# Varying a nanobody against a DUF3768 protein

The nanobody covered a loop-rich surface of a bacterial DUF3768 domain-containing protein. The site included the target's N-terminal segment, several loops and parts of its strands, and it mixed aromatic rings with charged side chains.

Target sequence: MLTTHNPAKIAALNDAARKSFSGCRVYMTPGVQALYQTQAIAARVQAYDDFNQRNDPYGEHDFGSFEFCGETIFWKIEYYDLDFQMHSLDPSDPDITARVLTIMLGHEY

Starting nanobody: QLQLVESGGGLVQAGGSMRLSCAASRNVDIDIMGWHRQAPGKQRELVAKIQGKWQAYADSVKGRFTISRDNTKNTVYLQMNSLKVEDTAVYYCAAKVKGEAQFYWGQGTQVTVSS

Structure prediction before any mutation:
Amino acid sequence: MLTTHNPAKIAALNDAARKSFSGCRVYMTPGVQALYQTQAIAARVQAYDDFNQRNDPYGEHDFGSFEFCGETIFWKIEYYDLDFQMHSLDPSDPDITARVLTIMLGHEY
Amino acid sequence: QLQLVESGGGLVQAGGSMRLSCAASRNVDIDIMGWHRQAPGKQRELVAKIQGKWQAYADSVKGRFTISRDNTKNTVYLQMNSLKVEDTAVYYCAAKVKGEAQFYWGQGTQVTVSS
């Protein structure tokens, strides 16, 4: 499957989904839930803006991490087809892409 | 700690082909591997990336370059066909290790395409 990389459009879609939790399914892993701080962690994910060449070299804004209460929290957006059977054929096309945002601890990644 | 070592670069005539390789120094669980390039005086740009079965390419190389990966050796390859003078650059390997926040980068290999 040959996919053209359109990072600016993908990043805009990912930012919108991450900031609003709309247009994606949001999951928190058991480890994150066990911290009993899910609202605060979600707020930090929504406010995340620490993208640079070292952590986001493709410019998609699809992954990030931050420290919270002594834990490293990771978040990532994954791109599926609308039926969740396979990877999206074009993550820059929201008409064929379902986004899943997962919030997890470092060892759960 | 993890080192990525590129090989296979060199001089090639336009229209020719070249294959780059990049091997990780340790057997770790790598999520994403890919290639970037930087021509003199320009910013580093994505060439291709691979994650599981999924591949993505810059528009400028689509249809000419193919990325592939040997998971048993933590090695990524870039097959470059129909090379153009504008493909001249230092090519860098990048990898994202599961559980880590930052990408690792190789030191680069020079590809020079002569007309």

All structures and changes in binding described here were computed, and none was measured. Nanobody positions are numbered sequentially along the chain.

In the starting model, binder I32, H36, L46, K49 and F103 gathered around target Y58, and binder K49 formed a salt bridge with target E60. Each trial was built on the best design so far and compared with it. Swaps were carried forward only where stated.

## Trial 1: W54L+Q55F+E100L

W54L+Q55F+E100L reduced predicted binding. In CDR2, binder W54 had rested against target H87, while binder Q55 and the CDR3 residue E100 had only grazed the target. The variant could not be placed reliably, so its contacts offered no explanation.

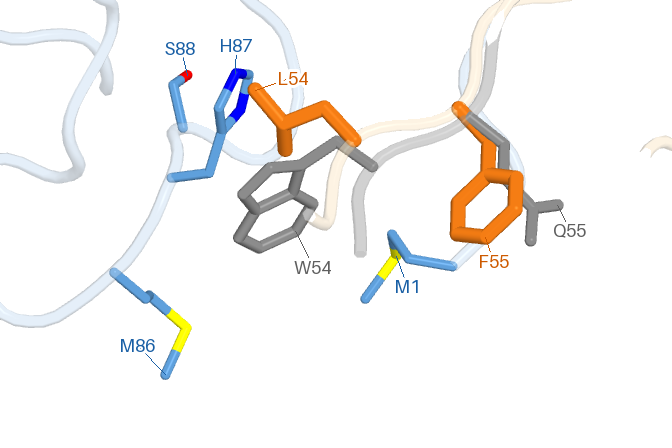
W54L+Q55F overlaid on the earlier pose near target M1 and H87, with old side chains gray, new ones orange and target residues blue. In every panel, a dashed line is a polar contact in that particular model; the description keeps to bonds found in a majority of the models.

## Trial 2: K49Y+A56Y+K96Y

K49Y+A56Y+K96Y was predicted to bind worse. Tyrosines replaced the lysine paired with target E60, the alanine against target H5 and the CDR3 lysine on target F63. Lost charge or crowding may have mattered, but no dependable pose emerged to distinguish them.

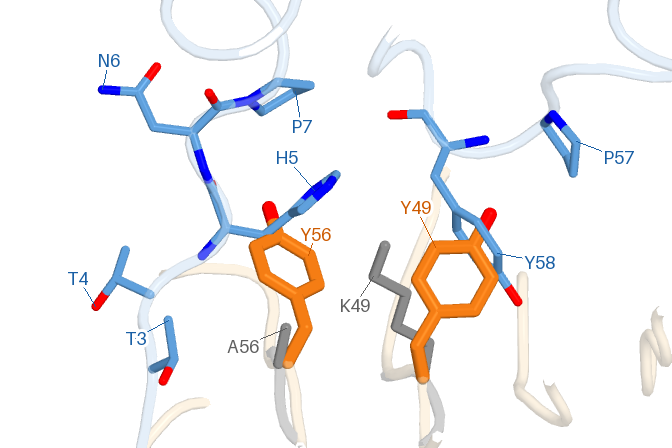
K49Y+A56Y overlaid on the earlier pose near target H5 and Y58.

## Trial 3: Y57F

Y57F left predicted binding essentially unchanged. Like tyrosine, phenylalanine at this CDR2 position lay against target L2 and made backbone hydrogen bonds with target T3 and H5. None of these contacts appeared to need the hydroxyl.

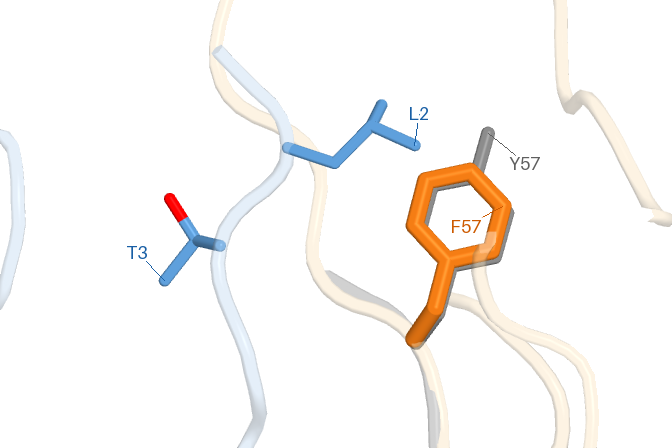
Y57F beside target L2 and T3.

## Trial 4: Y57R+Q102D

Y57R+Q102D improved predicted binding and was carried forward. In CDR3, binder D102 stayed against target R54 and formed a salt bridge with it, replacing the glutamine's hydrogen bond to the target N55 backbone. Binder R57 lost the tyrosine's packing and backbone bonds, and binder K62 lost a hydrogen bond to target T4. The new charge pair plausibly outweighed these losses, although neither swap was made alone.

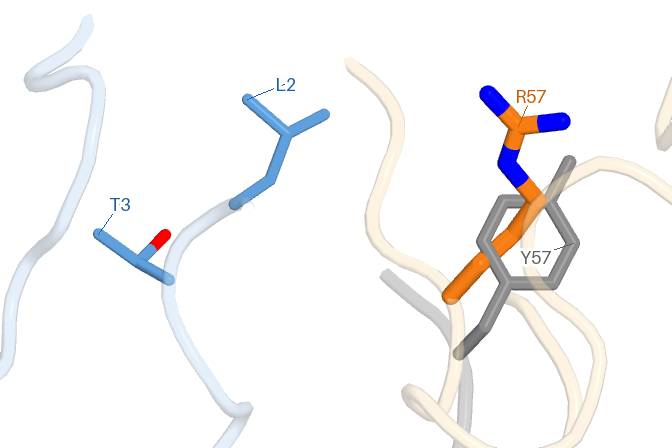
Y57R near target L2 and T3.

## Trial 5: K53G

K53G came out ahead in the prediction and was kept. The CDR2 lysine had made no lasting contact, and glycine only brushed target H87. However, neighbouring binder W54 gained packing against target H5 and I10 and a hydrogen bond to target T3. Glycine permits backbone angles that other residues resist, which may have let the tryptophan settle in.

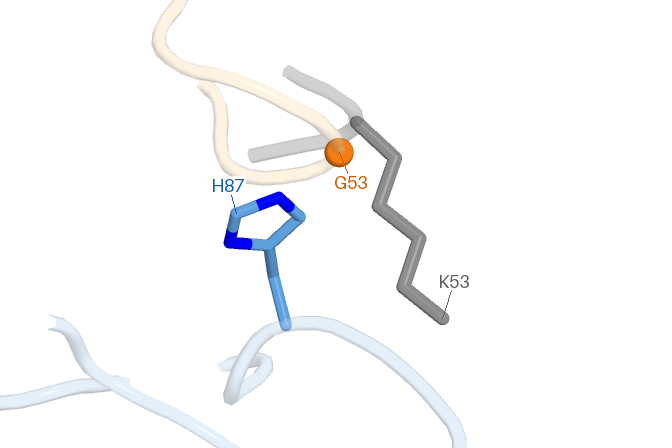
K53G near target H87, with the old binder overlaid on the new pose.

## Trial 6: Q55I+K96R+E100Y

Q55I+K96R+E100Y was predicted to stabilize the complex and became the best design so far. Binder R96 kept the lysine's contact with target F63 and added a salt bridge to target D62, a pairing suited to arginine's long reach. Binder Y100, like the glutamate, only skimmed target F63, F74 and Y109, while binder I55 gave up contacts with target L2 and T3.

Elsewhere, binder Q51 gained a hydrogen bond to target D62, and the binder G53 backbone gained one to target H87, as other bonds to the target's N-terminal segment disappeared. No single swap could be credited.

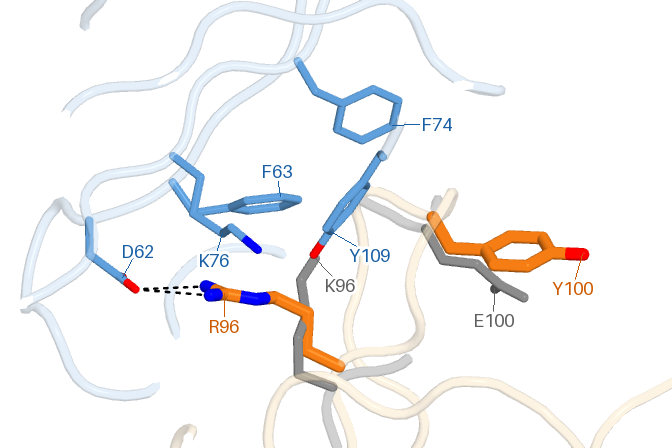
K96R+E100Y among target D62, F63, F74 and Y109.

## Trial 7: W54F+A101P+F103Y

Predicted binding was reduced by W54F+A101P+F103Y. Binder W54 had by now nestled among target H5, I10, E60, Y79 and P91, whereas phenylalanine met only target H87 and P91. In CDR3, P101 leaned on target F74, and binder Y103 preserved the contacts of its predecessor. The salt bridge from binder D31 to target K76 was lost. The smaller ring at position 54 was a plausible cause, though not an isolated one.

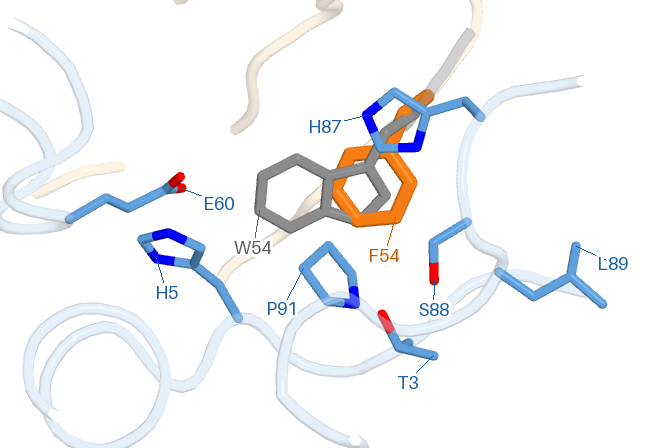
W54F near target H5, E60, H87 and P91.

## Trial 8: G53D+W54F

G53D+W54F came out behind in the prediction. Aspartate lost the glycine's backbone bond to target H87, and phenylalanine lay against target T3, H87 and P91, leaving most of the tryptophan's partners. New contacts with the target's N-terminal segment apparently did not compensate.

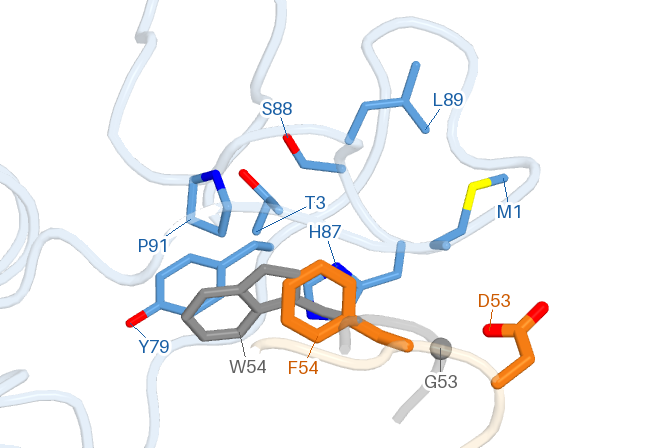
G53D+W54F near target T3, Y79, H87 and P91.

## Trial 9: D102F

D102F was predicted to destabilize the complex. The ring lay against target R54 and N55 but could not reproduce the aspartate's salt bridge to that arginine. This single swap suggested that negative charge was worth more here than added packing.

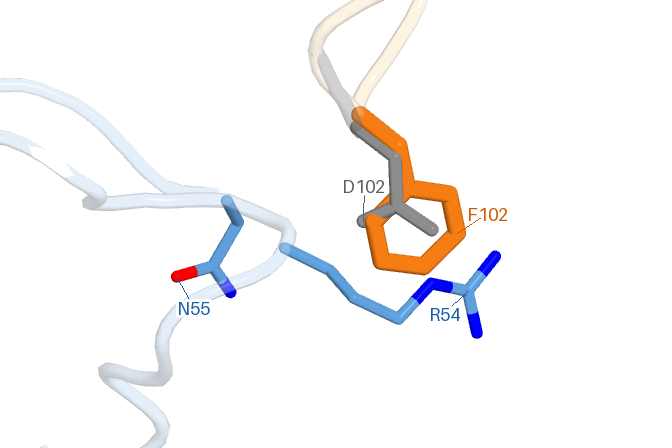
D102F beside target R54 and N55.

## Trial 10: D31Q+G53H+W54Y

D31Q+G53H+W54Y was predicted to bind far worse. In CDR1, glutamine lost the aspartate's salt bridge to target K76 and hydrogen bond to target Y109. Binder H53 lacked the backbone bond to target H87. Binder Y54 hydrogen-bonded to target E60 but no longer reached target H5 or I10. These losses probably added up.

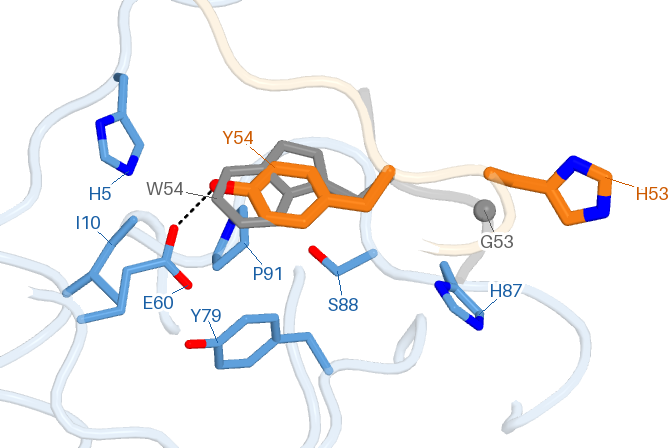
G53H+W54Y among target E60, Y79, H87 and P91.

## Trial 11: R96N+G99S+Y100F

With R96N+G99S+Y100F, predicted binding was greatly reduced. Asparagine removed the charge that had paired with target D62, while the other swaps altered CDR3 residues lightly touching target F74 and Y109. The modelled pose was too uncertain to establish a cause.

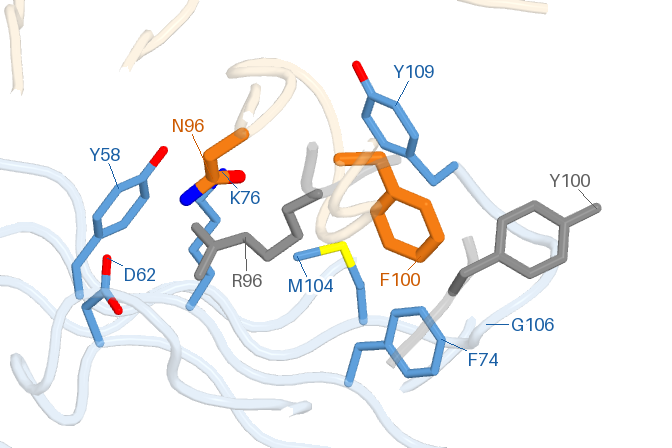
R96N+Y100F near target D62, F74 and Y109.

## Trial 12: D31L

D31L reduced predicted binding. Leucine resembles aspartate in shape but is nonpolar, and it lost both the salt bridge to target K76 and the hydrogen bond to target Y109. Several CDR2 contacts shifted too. The result suggested that this site favored a carboxylate.

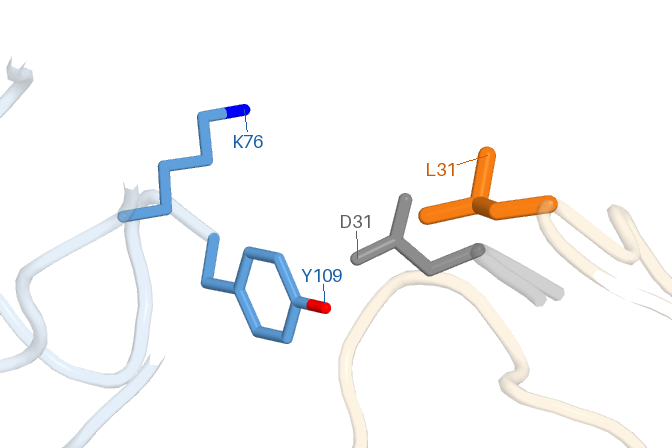
D31L beside target K76 and Y109.

## Trial 13: W54N

The W54N variant was predicted to bind worse. Asparagine made a hydrogen bond to the target S88 backbone but gave up all of the tryptophan's packing. A small polar group seemed a poor substitute for an indole that spanned several segments of the target.

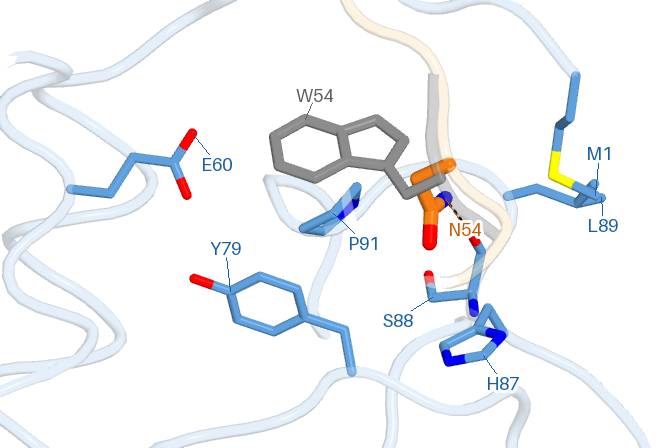
W54N near target Y79, S88 and P91.

## Trial 14: W54F+Y100T+D102H

W54F+Y100T+D102H came out far behind in the prediction. Binder F54 again shifted toward target H87, binder T100 made only glancing contacts, and binder H102 offered target R54 a hydrogen bond in place of a salt bridge. The bridges to target K76 and D62 also vanished, so the large drop may have reflected losses across the interface.

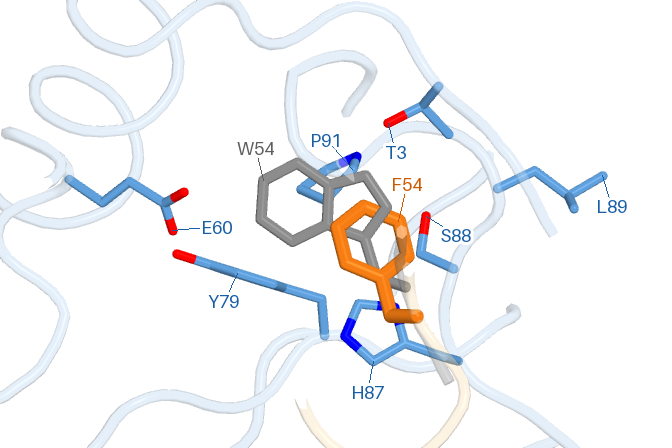
W54F near target T3, H87 and P91.

## Trial 15: Y100G+A101P

Y100G+A101P was predicted to destabilize the complex severely. Glycine retained the tyrosine's faint contacts, proline pressed against target F63, and binder D31 lost its bridge to target K76. These changes did not readily explain so large an effect. Both new residues have unusual backbone preferences and may have disturbed CDR3.

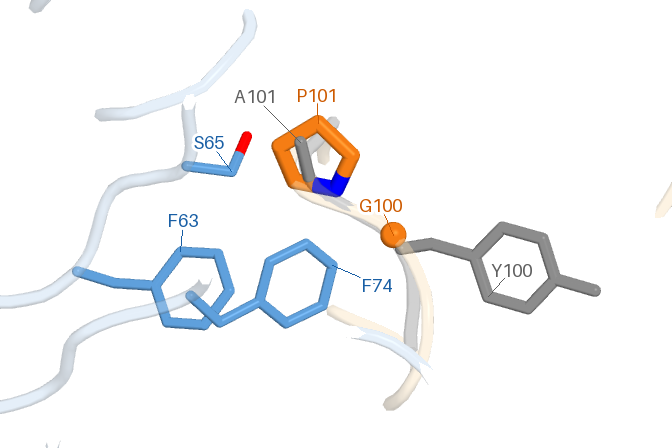
Y100G+A101P beside target F63, S65 and F74.

## Trial 16: W54Y+D102H+F103Y

Predicted binding was sharply reduced by W54Y+D102H+F103Y. Binder Y54 bonded to target E60 but lost target H5 and I10, and binder H102 gave up the salt bridge to target R54. Binder Y103 kept the existing contacts, making the other swaps the likelier causes. The bridge to target K76 was also lost.

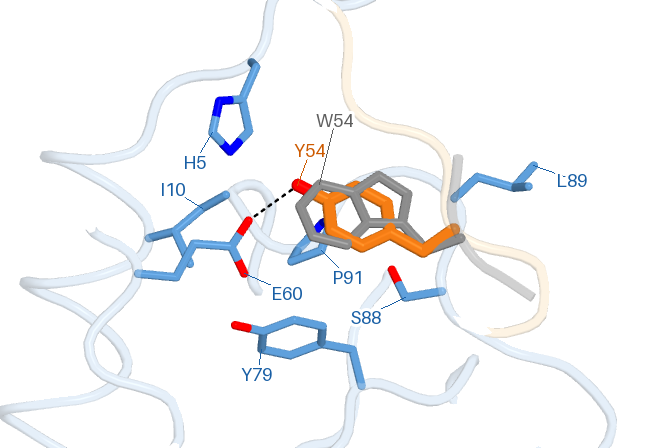
W54Y among target H5, I10, E60 and Y79.

## Trial 17: Y100N+D102Y

Y100N+D102Y was predicted to bind much worse. Binder Y102 lay against target R54 and N55 without a salt bridge, while binder N100 remained in light contact. The drop exceeded that for D102F, so binder Y100 may have contributed more than its contacts showed.

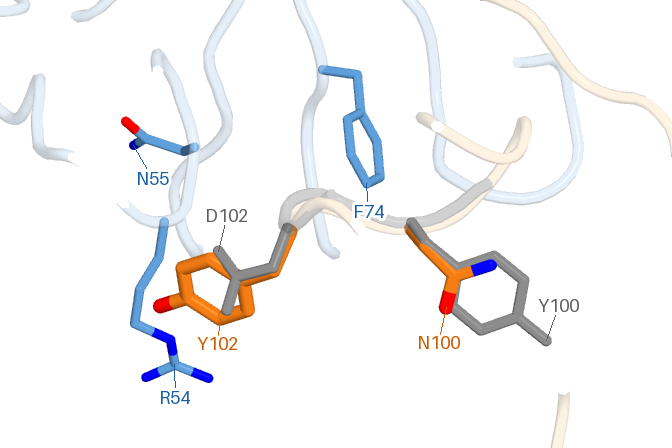
Y100N+D102Y near target R54, N55 and F74.

## Trial 18: A101L

A101L came out behind in the prediction. Alanine had only brushed the surface, whereas leucine fitted against target N55, F63 and G64. However, binder D31 lost its bridge to target K76, and binder Q51 its bond to target D62. The added bulk may have nudged the nanobody away from these partners.

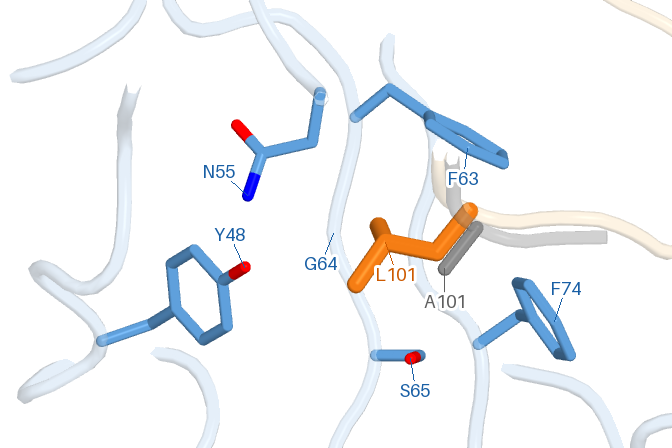
A101L beside target N55, F63 and G64.

## Trial 19: W54Y+G99Q+A101Y

W54Y+G99Q+A101Y greatly reduced predicted binding. Binder Y101 packed broadly and hydrogen-bonded to target Y48, N55 and the D50 backbone, while binder Q99 touched only lightly. Yet binder Y54 lost target H5 and I10, and the bridge to target K76 broke. Extensive new contact in one place apparently failed to offset losses elsewhere.

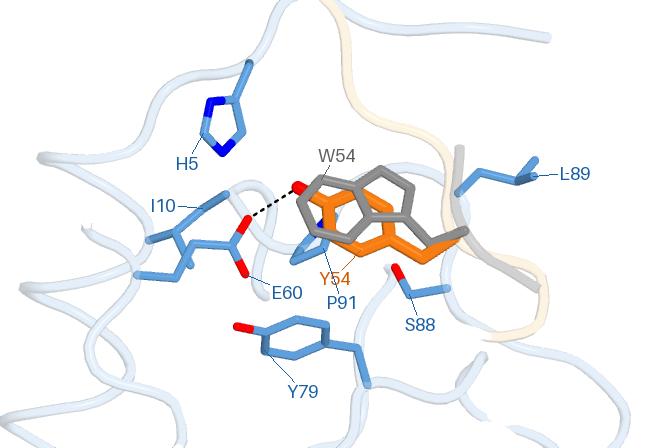
W54Y near target E60, Y79 and P91.

## The final design: K53G+Q55I+Y57R+K96R+E100Y+Q102D

The best design overall was that of trial 6, which included the swaps from trials 4 and 5. It was predicted to bind far better than the start, and its interface was modelled with confidence.

Final nanobody: QLQLVESGGGLVQAGGSMRLSCAASRNVDIDIMGWHRQAPGKQRELVAKIQGGWIARADSVKGRFTISRDNTKNTVYLQMNSLKVEDTAVYYCAARVKGYADFYWGQGTQVTVSS

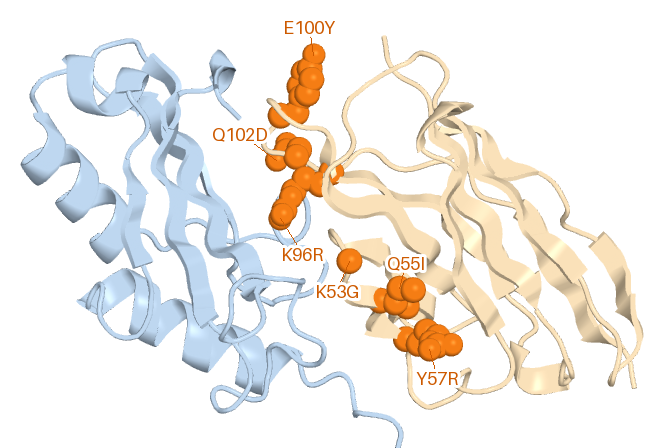
The final complex, with the target pale blue, the binder pale orange and side chains that differ from the start as orange spheres.

## What this target wants from a binder

The predictions favored complementary charges: binder D31 facing target K76, binder D102 facing target R54, and binder R96 facing target D62. Single swaps supported both aspartates, whereas the arginine was examined only in combinations. In CDR2, the predictions favored tryptophan at position 54 with glycine before it, and every variant lacking that tryptophan fell behind.

Binder I32, H36, L46, K49, F103 and W105 covered the patch formed by target P57 and Y58, with binder K49 also paired to target E60, although most of these positions were never varied. Hydrogen bonds to the target's N-terminal segment came and went without tracking the outcome.

The predictions disfavored uncharged replacements for the two aspartates, smaller residues at binder position 54, and variants with anything larger than alanine at position 101. Variants replacing binder G99 or Y100 also fell behind, though always alongside other swaps. On this surface, extra packing did not improve predicted binding when it came at the cost of a salt bridge.